User: The target is an Asp23/Gls24 family envelope stress response protein from Actinomycetes, possibly a single domain of it.

Target sequence: MAEQPGKQQTATPADIVAEAVGSVPGVAGLHSGMFGEVGTYLPGRRVSGVRLSEGVTEVHVTLHFGAPVRQTAAQIRDVVATMVGGRVDVTVEDVVAPGYELDTEGSSRA

Starting nanobody, numbered sequentially along the chain: QVQLVESGGGLVQAGGSLRLSCAASGSISSILIMGWYRQAPGKQRELVAAIALNGTTKYADSVKGRFTLSRDNAKNTVYLQMNSLKPEDTAVYYCNVWTWGDYWGQGTQVTVSS

Modelled complex:
């Protein structure tokens, strides 16, 4: 037996795509889809909003209010394609007010 | 069909440095993501650092500012410069490459003594 039993988990493609997408101006975060269906399973956790299959990467995002939707989606596509190649399908699921990260229980609007 | 050759591990005193290398070869059209994982005894294997074809990097929080990952696309080789090493960095370090499937090195021991 040449293989080690601890090698079945891999987070690297989904994690690196998610981090890059989250760094695109106008992106508030990754979104797991209307029913939580978009993500990559990992031991003890899940990378929301990224699904990789051979030749196709699916990315689902929430944008900040006022972000130019078409231009932001195009930038996400370009970044991800330069990283992992193939077709990149970007879905904008939601738009949130500035300061979303601080909005754990309700709206960040006063 | 990807073969990975790791080098650079060993024993070093705390505060010291090591440089890991991993060269990939074989039947591959493009290596999209390269990086390093590590596993200490009794712990789960964890990501240390990964770098995409375009140079985008991700680091574990515990190594940010101390470790630097780089790649040479012409040689399909990834380098991990590990500075300011701590005993907590002691682990087997595994090279990983991704090209629509994962490939793993055999692992190299890094031991950081007090």
């Amino acid at each position: 037996m040449a293989e080690q039993p601890g090698k079945q988990q891999t987070a690297t493609p989904a994690d690196i795509v998610a981090e890059a997408v989250g760094s695109v101006p106008g992106v508030a975060g990754l979104h797991s889809g209307m029913f939580g269906e978009v993500g990559t399973y990992l031991p003890g956790r899940r990378v929301s909003g990224v699904r990789l299959s051979e030749g196709v990467t699916e990315v689902h995002v929430t944008l900040h209010f006022g972000a130019p939707v078409r231009q932001t989606a195009a930038q996400i596509r370009d970044v991800v394609a330069t990283m992992v190649g193939g077709r990149v399908d970007v879905t904008v699921e939601d738009v949130v007010a500035p300061g979303y990260e601080l909005d754990t229980e309700g709206s960040s609007r006063a | 069909q990807v073969q990975l050759v790791e080098s650079g591990g060993g024993l070093v005193q705390a505060g010291g440095s090591l440089r890991l290398s991993c060269a990939a070869s074989g039947s591959i059209s493009s290596i999209l993501i390269m990086g390093w994982y590590r596993q200490a005894p009794g712990k789960q294997r964890e990501l240390v650092a990964a770098i995409a074809l375009n140079g985008t990097t991700k680091y574990a929080d515990s190594v940010k500012g101390r470790f630097t990952l780089s790649r040479d696309n012409a040689k399909n080789t990834v380098y991990l410069q590990m500075n300011s090493l701590k005993p907590e960095d002691t682990a087997v370090y595994y090279c990983n490459v991704w090209t629509w499937g994962d490939y793993w090195g055999q692992g190299t021991q890094v031991t950081v003594s007090s």

Expert: All structures and binding changes here are computed rather than measured, and reflect how a structure prediction model rates each variant's interface.

User: With p.Leu32Ile and p.Asn54Ser in the nanobody, is predicted binding to the target tightened or loosened?

Expert: Loosened a great deal, by the look of it, so the starting design remains the baseline. There, Leu32 in CDR1 rests on target Val84, while Asn54 in CDR2 hydrogen-bonds to target Thr82 and lies against it and Met83. The candidate has no reliable pose. Serine may be too short, or isoleucine branched in an awkward place, but their effects cannot be separated.

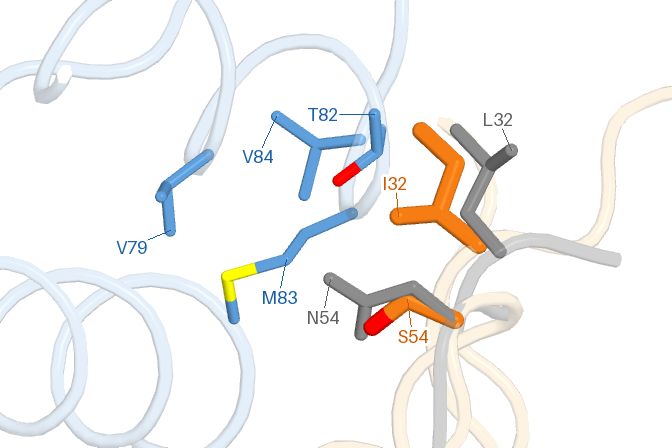
p.Leu32Ile and p.Asn54Ser laid onto the baseline pose near target Thr82, Met83 and Val84, with old side chains gray, new ones orange and target residues blue. In every panel, a dashed line is a polar contact in that particular model; only those that persist from model to model count as bonds in the text.

User: Is the p.Trp100Gly candidate predicted to bind better, worse or the same as the baseline?

Expert: Much worse. Trp100 in CDR3 spreads across the target's strand and loop residues from Leu52 to Val56. Glycine removes that whole ring system and makes the loop more flexible, which probably explains why the model cannot settle on a complex.

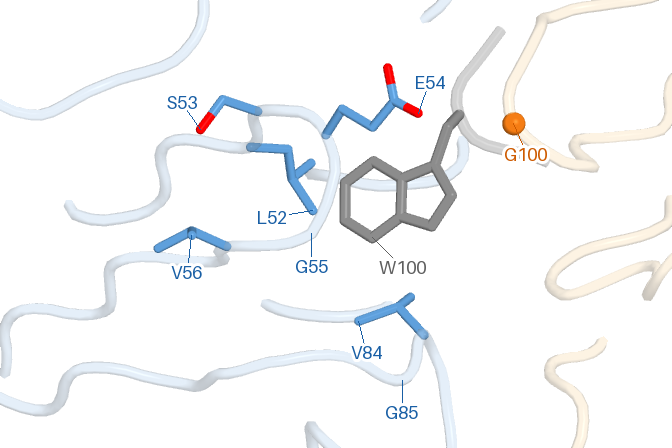
p.Trp100Gly laid onto the baseline pose beside target Leu52 to Val56.

User: Claim: the p.Trp100Tyr candidate and the baseline bind about equally in the predictions. True or false?

Expert: False; the candidate is predicted to bind far worse. Tyrosine keeps an aromatic ring, yet its placement is as uncertain as with glycine. The target patch from Leu52 to Val56 seems to need tryptophan's particular breadth and shape.

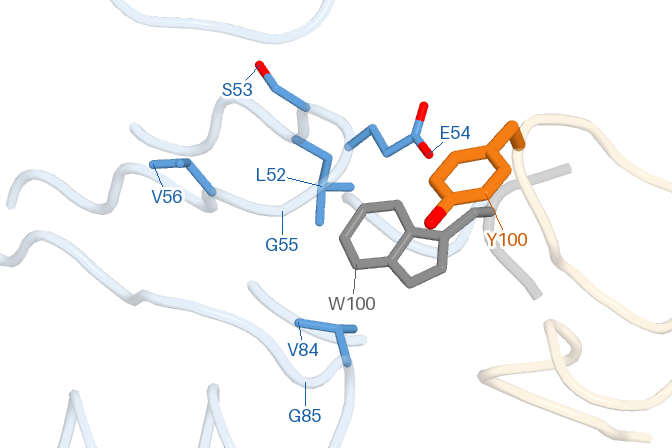
p.Trp100Tyr with target Leu52 to Val56, Val84 and Gly85.

User: Does p.Ile51Thr give better predicted affinity than the baseline has?

Expert: No, poorer predicted affinity. Ile51 in CDR2 has no consistent contact with the target, so contacts do not explain the decline or the unreliable pose. This position usually faces into the nanobody, and a smaller, polar residue might support the loop less well.

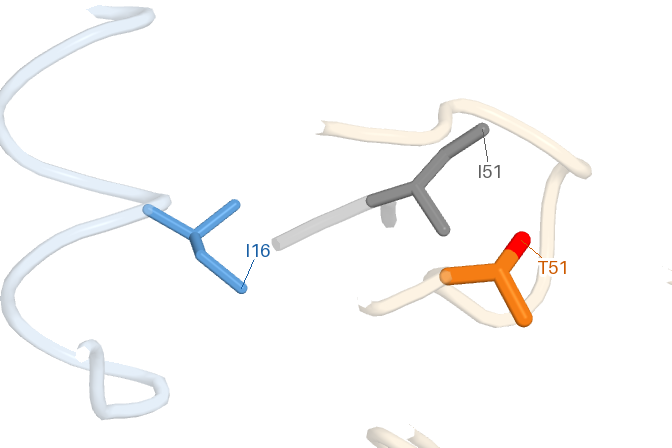
p.Ile51Thr with target Ile16.

User: With p.Asp102Asn, is modelled binding tightened or loosened?

Expert: Sharply loosened, it appears. Asp102 in CDR3 touches and hydrogen-bonds to Thr10, in the loop before the target's first helix. Asparagine is almost the same size but neutral, and no dependable pose emerges. The charged carboxylate, a stronger hydrogen-bond acceptor, may be what matters.

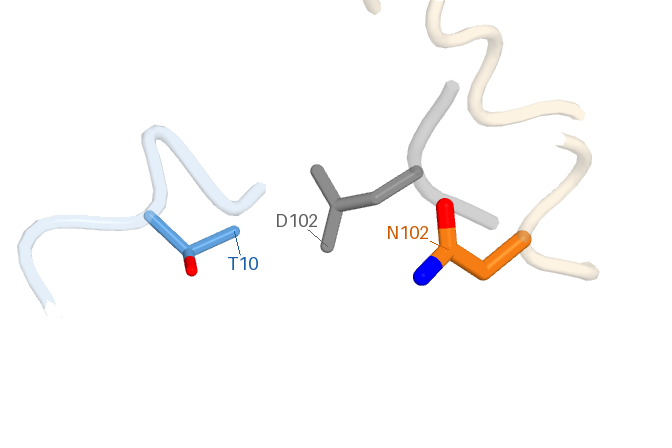
p.Asp102Asn with target Thr10.

User: Are p.Ser30Ile and p.Thr56Ile together expected to bind better, worse or the same?

Expert: Far worse, in the prediction. Ser30 in CDR1 makes no lasting contact with the target, whereas Thr56 in CDR2 leans on target Met83. Both substitutions trade a hydroxyl for greasy bulk, and the resulting pose is too uncertain to show which does the harm.

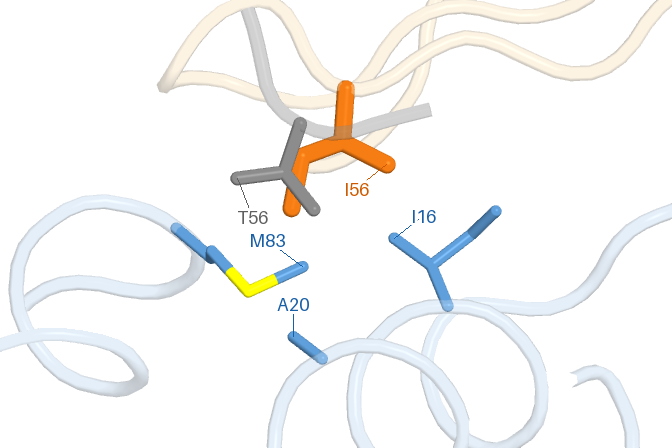
p.Thr56Ile with target Ile16, Ala20 and Met83.

User: Claim: a candidate with p.Ile33His and p.Thr56Leu matches the baseline in predicted binding. True or false?

Expert: False; its predicted binding is much weaker. Ile33 in CDR1 sits among target Pro13, Ile16 and Val84, a nonpolar patch where a polar histidine could fit poorly. Leucine also changes the shape that meets target Met83. With no trustworthy pose, either substitution could be responsible.

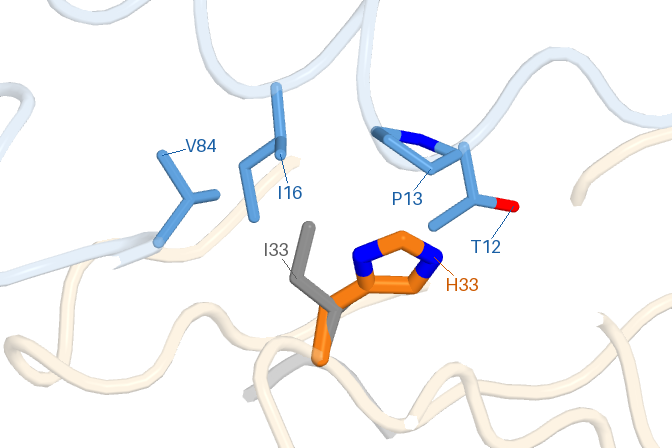
p.Ile33His laid onto the baseline pose near target Pro13, Ile16 and Val84.

User: Does p.Leu32Tyr improve on the baseline's predicted affinity?

Expert: Yes, far better predicted affinity, and this candidate becomes the baseline. Leucine reaches only target Val84, but tyrosine covers Met83, Val84 and Gly85, where a target helix ends. Glycine has no side chain, which likely lets a flat ring lie close. Binder Trp100 also gains a hydrogen bond to the backbone of target Val84 while giving up its contact with Glu54, so some of the benefit may come through CDR3.

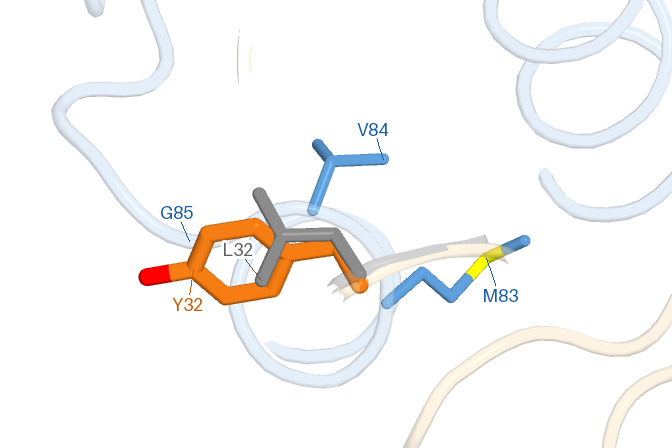
p.Leu32Tyr with target Met83, Val84 and Gly85.

User: With p.Asp102Ser on this new baseline, is predicted binding tightened or loosened?

Expert: Greatly loosened, by the look of it. Asp102 here hydrogen-bonds to both the side chain and backbone of target Thr10, while the short, neutral serine keeps no steady hold on the target. Binder Trp100 slips too, regaining target Glu54 but losing Val56 and the bond to Val84's backbone. As with asparagine, the missing carboxylate is a plausible cause.

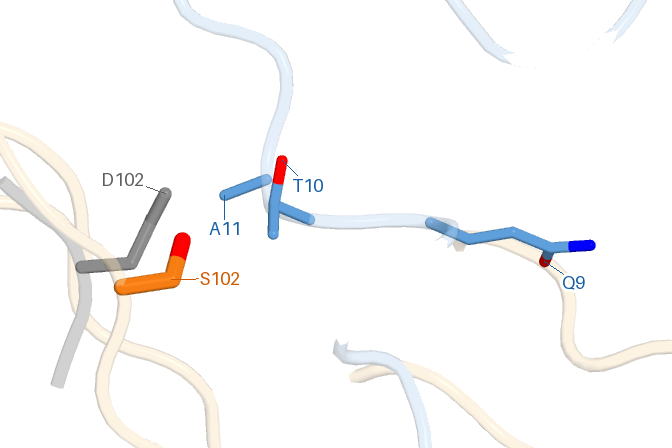
p.Asp102Ser with target Gln9, Thr10 and Ala11.

User: Is p.Asn54Leu better, worse or the same for computed binding?

Expert: Much worse, as computed. Leucine resembles asparagine in size but cannot form its side-chain hydrogen bond to target Thr82. The model finds no convincing pose, suggesting that simply filling the space beside target Thr82 and Met83 is not enough.

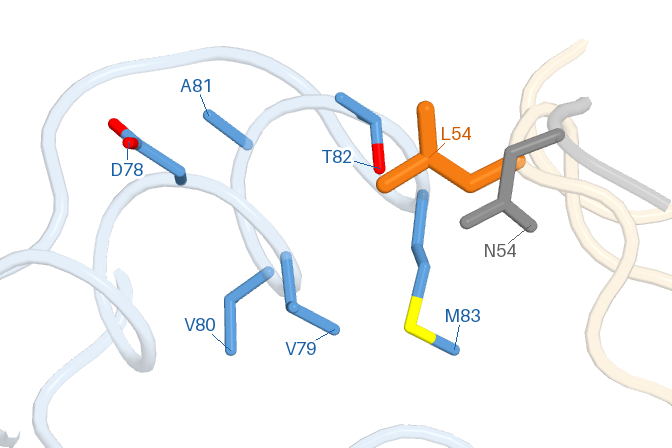
p.Asn54Leu laid onto the baseline pose near target Thr82 and Met83.

User: Claim: p.Asn54Trp leaves predicted binding about where it is. True or false?

Expert: False; predicted binding falls steeply, and the complex is poorly defined. Tryptophan offers more surface but is unlikely to reproduce the compact amide's bond to target Thr82, and it may crowd the helix. Together with serine and leucine, this points to a need for asparagine's combination of length and polarity.

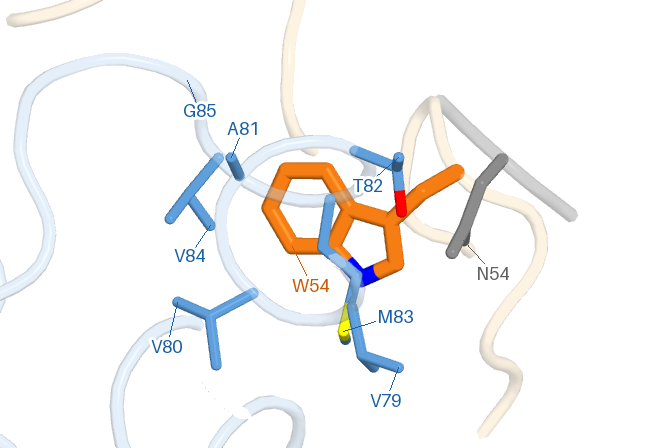
p.Asn54Trp laid onto the baseline pose near target Thr82, Met83 and Val84.

User: Does p.Ile33Thr give better modelled affinity than the baseline?

Expert: No, far poorer modelled affinity. In this baseline, Ile33 presses against Pro13 near the start of the target's first helix. Threonine keeps the branching but is smaller and brings a hydroxyl to a nonpolar contact, and the pose becomes unreliable. This fits the histidine candidate in suggesting that the site prefers a hydrophobic residue.

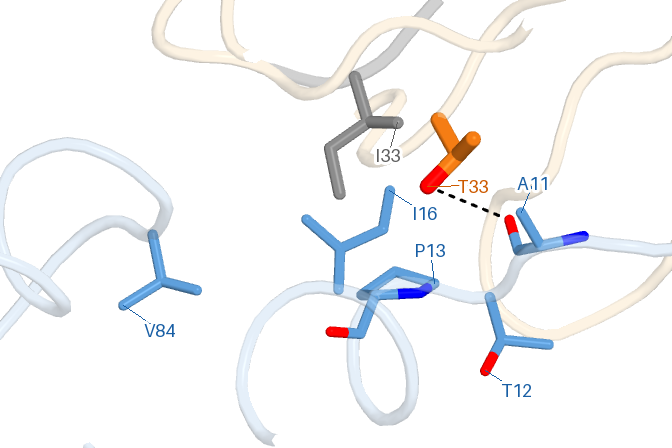
p.Ile33Thr with target Pro13, Ile16 and Val84.

User: With p.Asn96Tyr, is predicted binding tightened or loosened?

Expert: Tightened, by the look of it, so the substitution joins Tyr32 in the baseline. Asn96, at the base of CDR3, only grazes target Thr10. Tyrosine hydrogen-bonds to that residue and sets its ring against target Thr12, so its longer reach apparently closes a gap. Binder Lys58 also settles more closely against target Glu19.

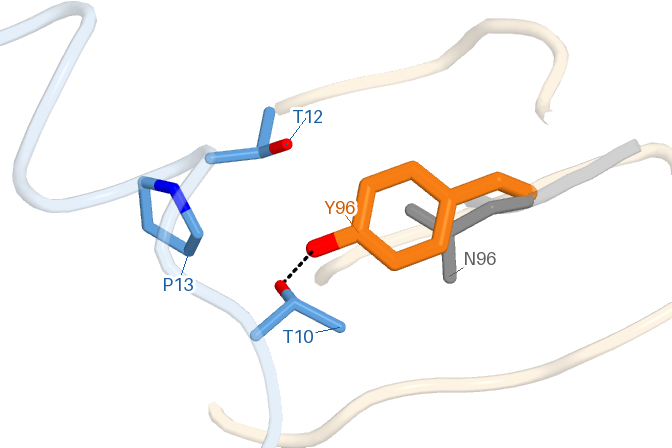
p.Asn96Tyr with target Thr10, Thr12 and Pro13.

User: Is the p.Lys58Asn candidate predicted to be better, worse or the same?

Expert: About the same in predicted binding, so the baseline keeps lysine. Lys58 in CDR2 touches target Ile16 and Glu19 and forms a salt bridge with the latter. Asparagine retains only Ile16, while binder Asp102 picks up a contact with target Gln8. The salt bridge seems dispensable, perhaps because water competes for the charges.

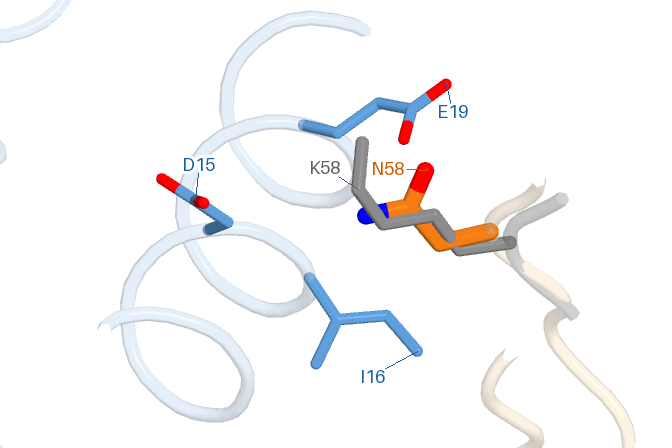
p.Lys58Asn with target Asp15, Ile16 and Glu19.

User: Claim: with p.Leu53Tyr and p.Tyr96Phe, the candidate is expected to bind about as well as the baseline. True or false?

Expert: False; it is expected to bind far worse. Leu53 in CDR2 just brushes target Thr82 and Met83, and tyrosine adds bulk there. Phenylalanine at binder position 96 keeps a ring for target Thr12 but lacks the hydroxyl to bond with Thr10. The pose is unresolved, and either substitution could account for it.

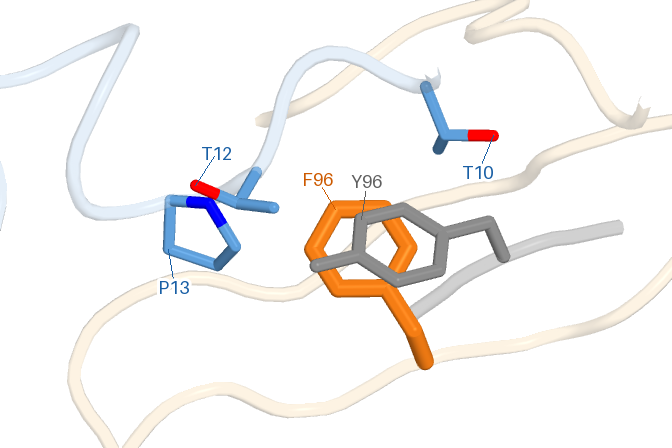
p.Tyr96Phe with target Thr10, Thr12 and Pro13.

User: Do p.Thr56His and p.Asp102Glu together give better predicted affinity?

Expert: Yes, better predicted affinity, and both enter the baseline. Thr56 touches target Ile16 and Met83; histidine keeps those, extends to Ala20 and hydrogen-bonds to Glu19. Binder Asp102 by now only skims target Gln9 and Thr10. Glutamate, longer but with the same charge, rests on both and hydrogen-bonds to Thr10's side chain and backbone. Each site gains contacts, so neither substitution can take the credit alone.

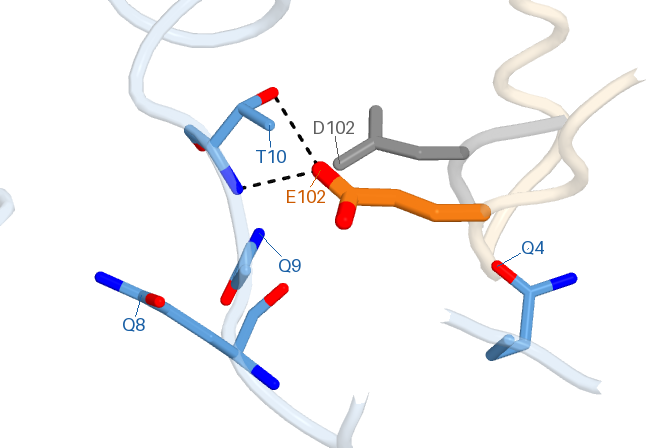
p.Asp102Glu with target Gln8, Gln9 and Thr10.

User: With p.His56Val and p.Tyr96Arg, is modelled binding tightened or loosened?

Expert: Loosened severely, it seems, with no credible pose. Valine cannot make histidine's hydrogen bond to target Glu19 and has less reach toward Ala20. Arginine puts a flexible, charged chain where tyrosine's ring meets target Thr12 and its hydroxyl meets Thr10. Both changes are plausible causes, and the pair does not distinguish them.

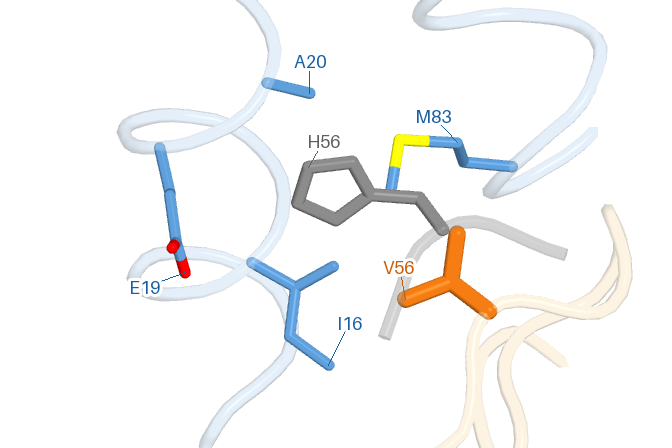
p.His56Val with target Ile16, Glu19, Ala20 and Met83.

User: Is p.Tyr32Leu predicted to bind better, worse or the same as the baseline?

Expert: Far worse, by the prediction. Tyr32 here covers target Val84 and Gly85, while leucine holds only Val84. Binder Trp100 also loses its hydrogen bond to Val84's backbone. That bond arrives with the tyrosine and leaves with it, supporting the idea that the ring helps position CDR3.

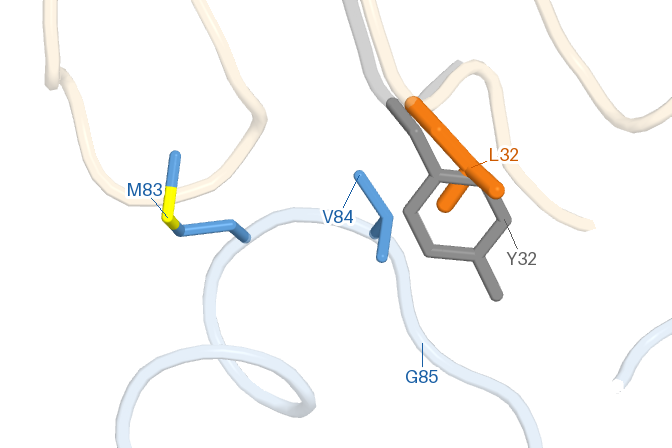
p.Tyr32Leu with target Met83, Val84 and Gly85.

User: Which design comes out best overall, and what does this target want from a binder?

Expert: The best carries p.Leu32Tyr, p.Thr56His, p.Asn96Tyr and p.Asp102Glu. It is predicted to bind far better than the starting nanobody, with a confidently modelled interface.

Final sequence: QVQLVESGGGLVQAGGSLRLSCAASGSISSIYIMGWYRQAPGKQRELVAAIALNGHTKYADSVKGRFTLSRDNAKNTVYLQMNSLKPEDTAVYYCYVWTWGEYWGQGTQVTVSS

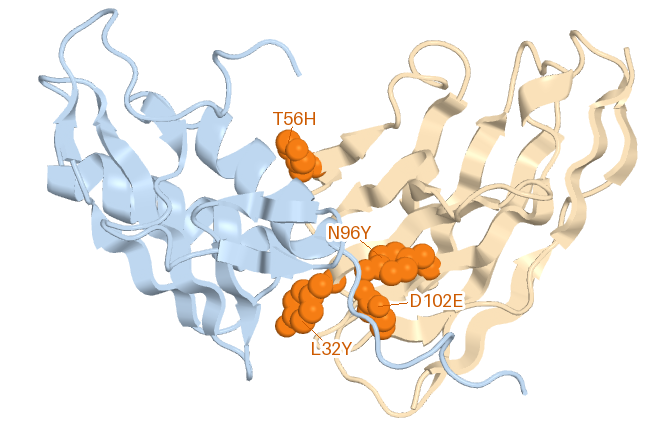
The whole final complex, with the target pale blue, the binder pale orange and side chains that differ from the start as orange spheres.

The predictions favor large aromatic residues around the helix end at target Val84 and Gly85. Binder Tyr32 covers that spot, and Trp100 bonds to its backbone while lying across target Leu52, Ser53, Gly55 and Val56. Beside them, they favor hydrophobic Ile33 against target Pro13 and Val84, and the compact amide of Asn54 at target Thr82. Binder Ala52 and Trp98 add nonpolar contacts, though neither is varied.

Around target Thr10, the predictions favor side chains that reach far enough to hydrogen-bond: tyrosine at binder position 96 and an acidic residue at 102, alongside framework Tyr37. Binder His56 spans the two target helices and bonds to Glu19, but its benefit is seen only together with Glu102. The salt bridge from binder Lys58 appears optional.

On the binder, the predictions argue against shrinking Tyr32 or Trp100, making Ile33 or Ile51 polar, replacing Asn54 with a hydrophobic residue, or removing the charge at 102. Aliphatic residues at 56 and replacements for Tyr96 also fare poorly, but only in paired substitutions, so those warnings are less certain.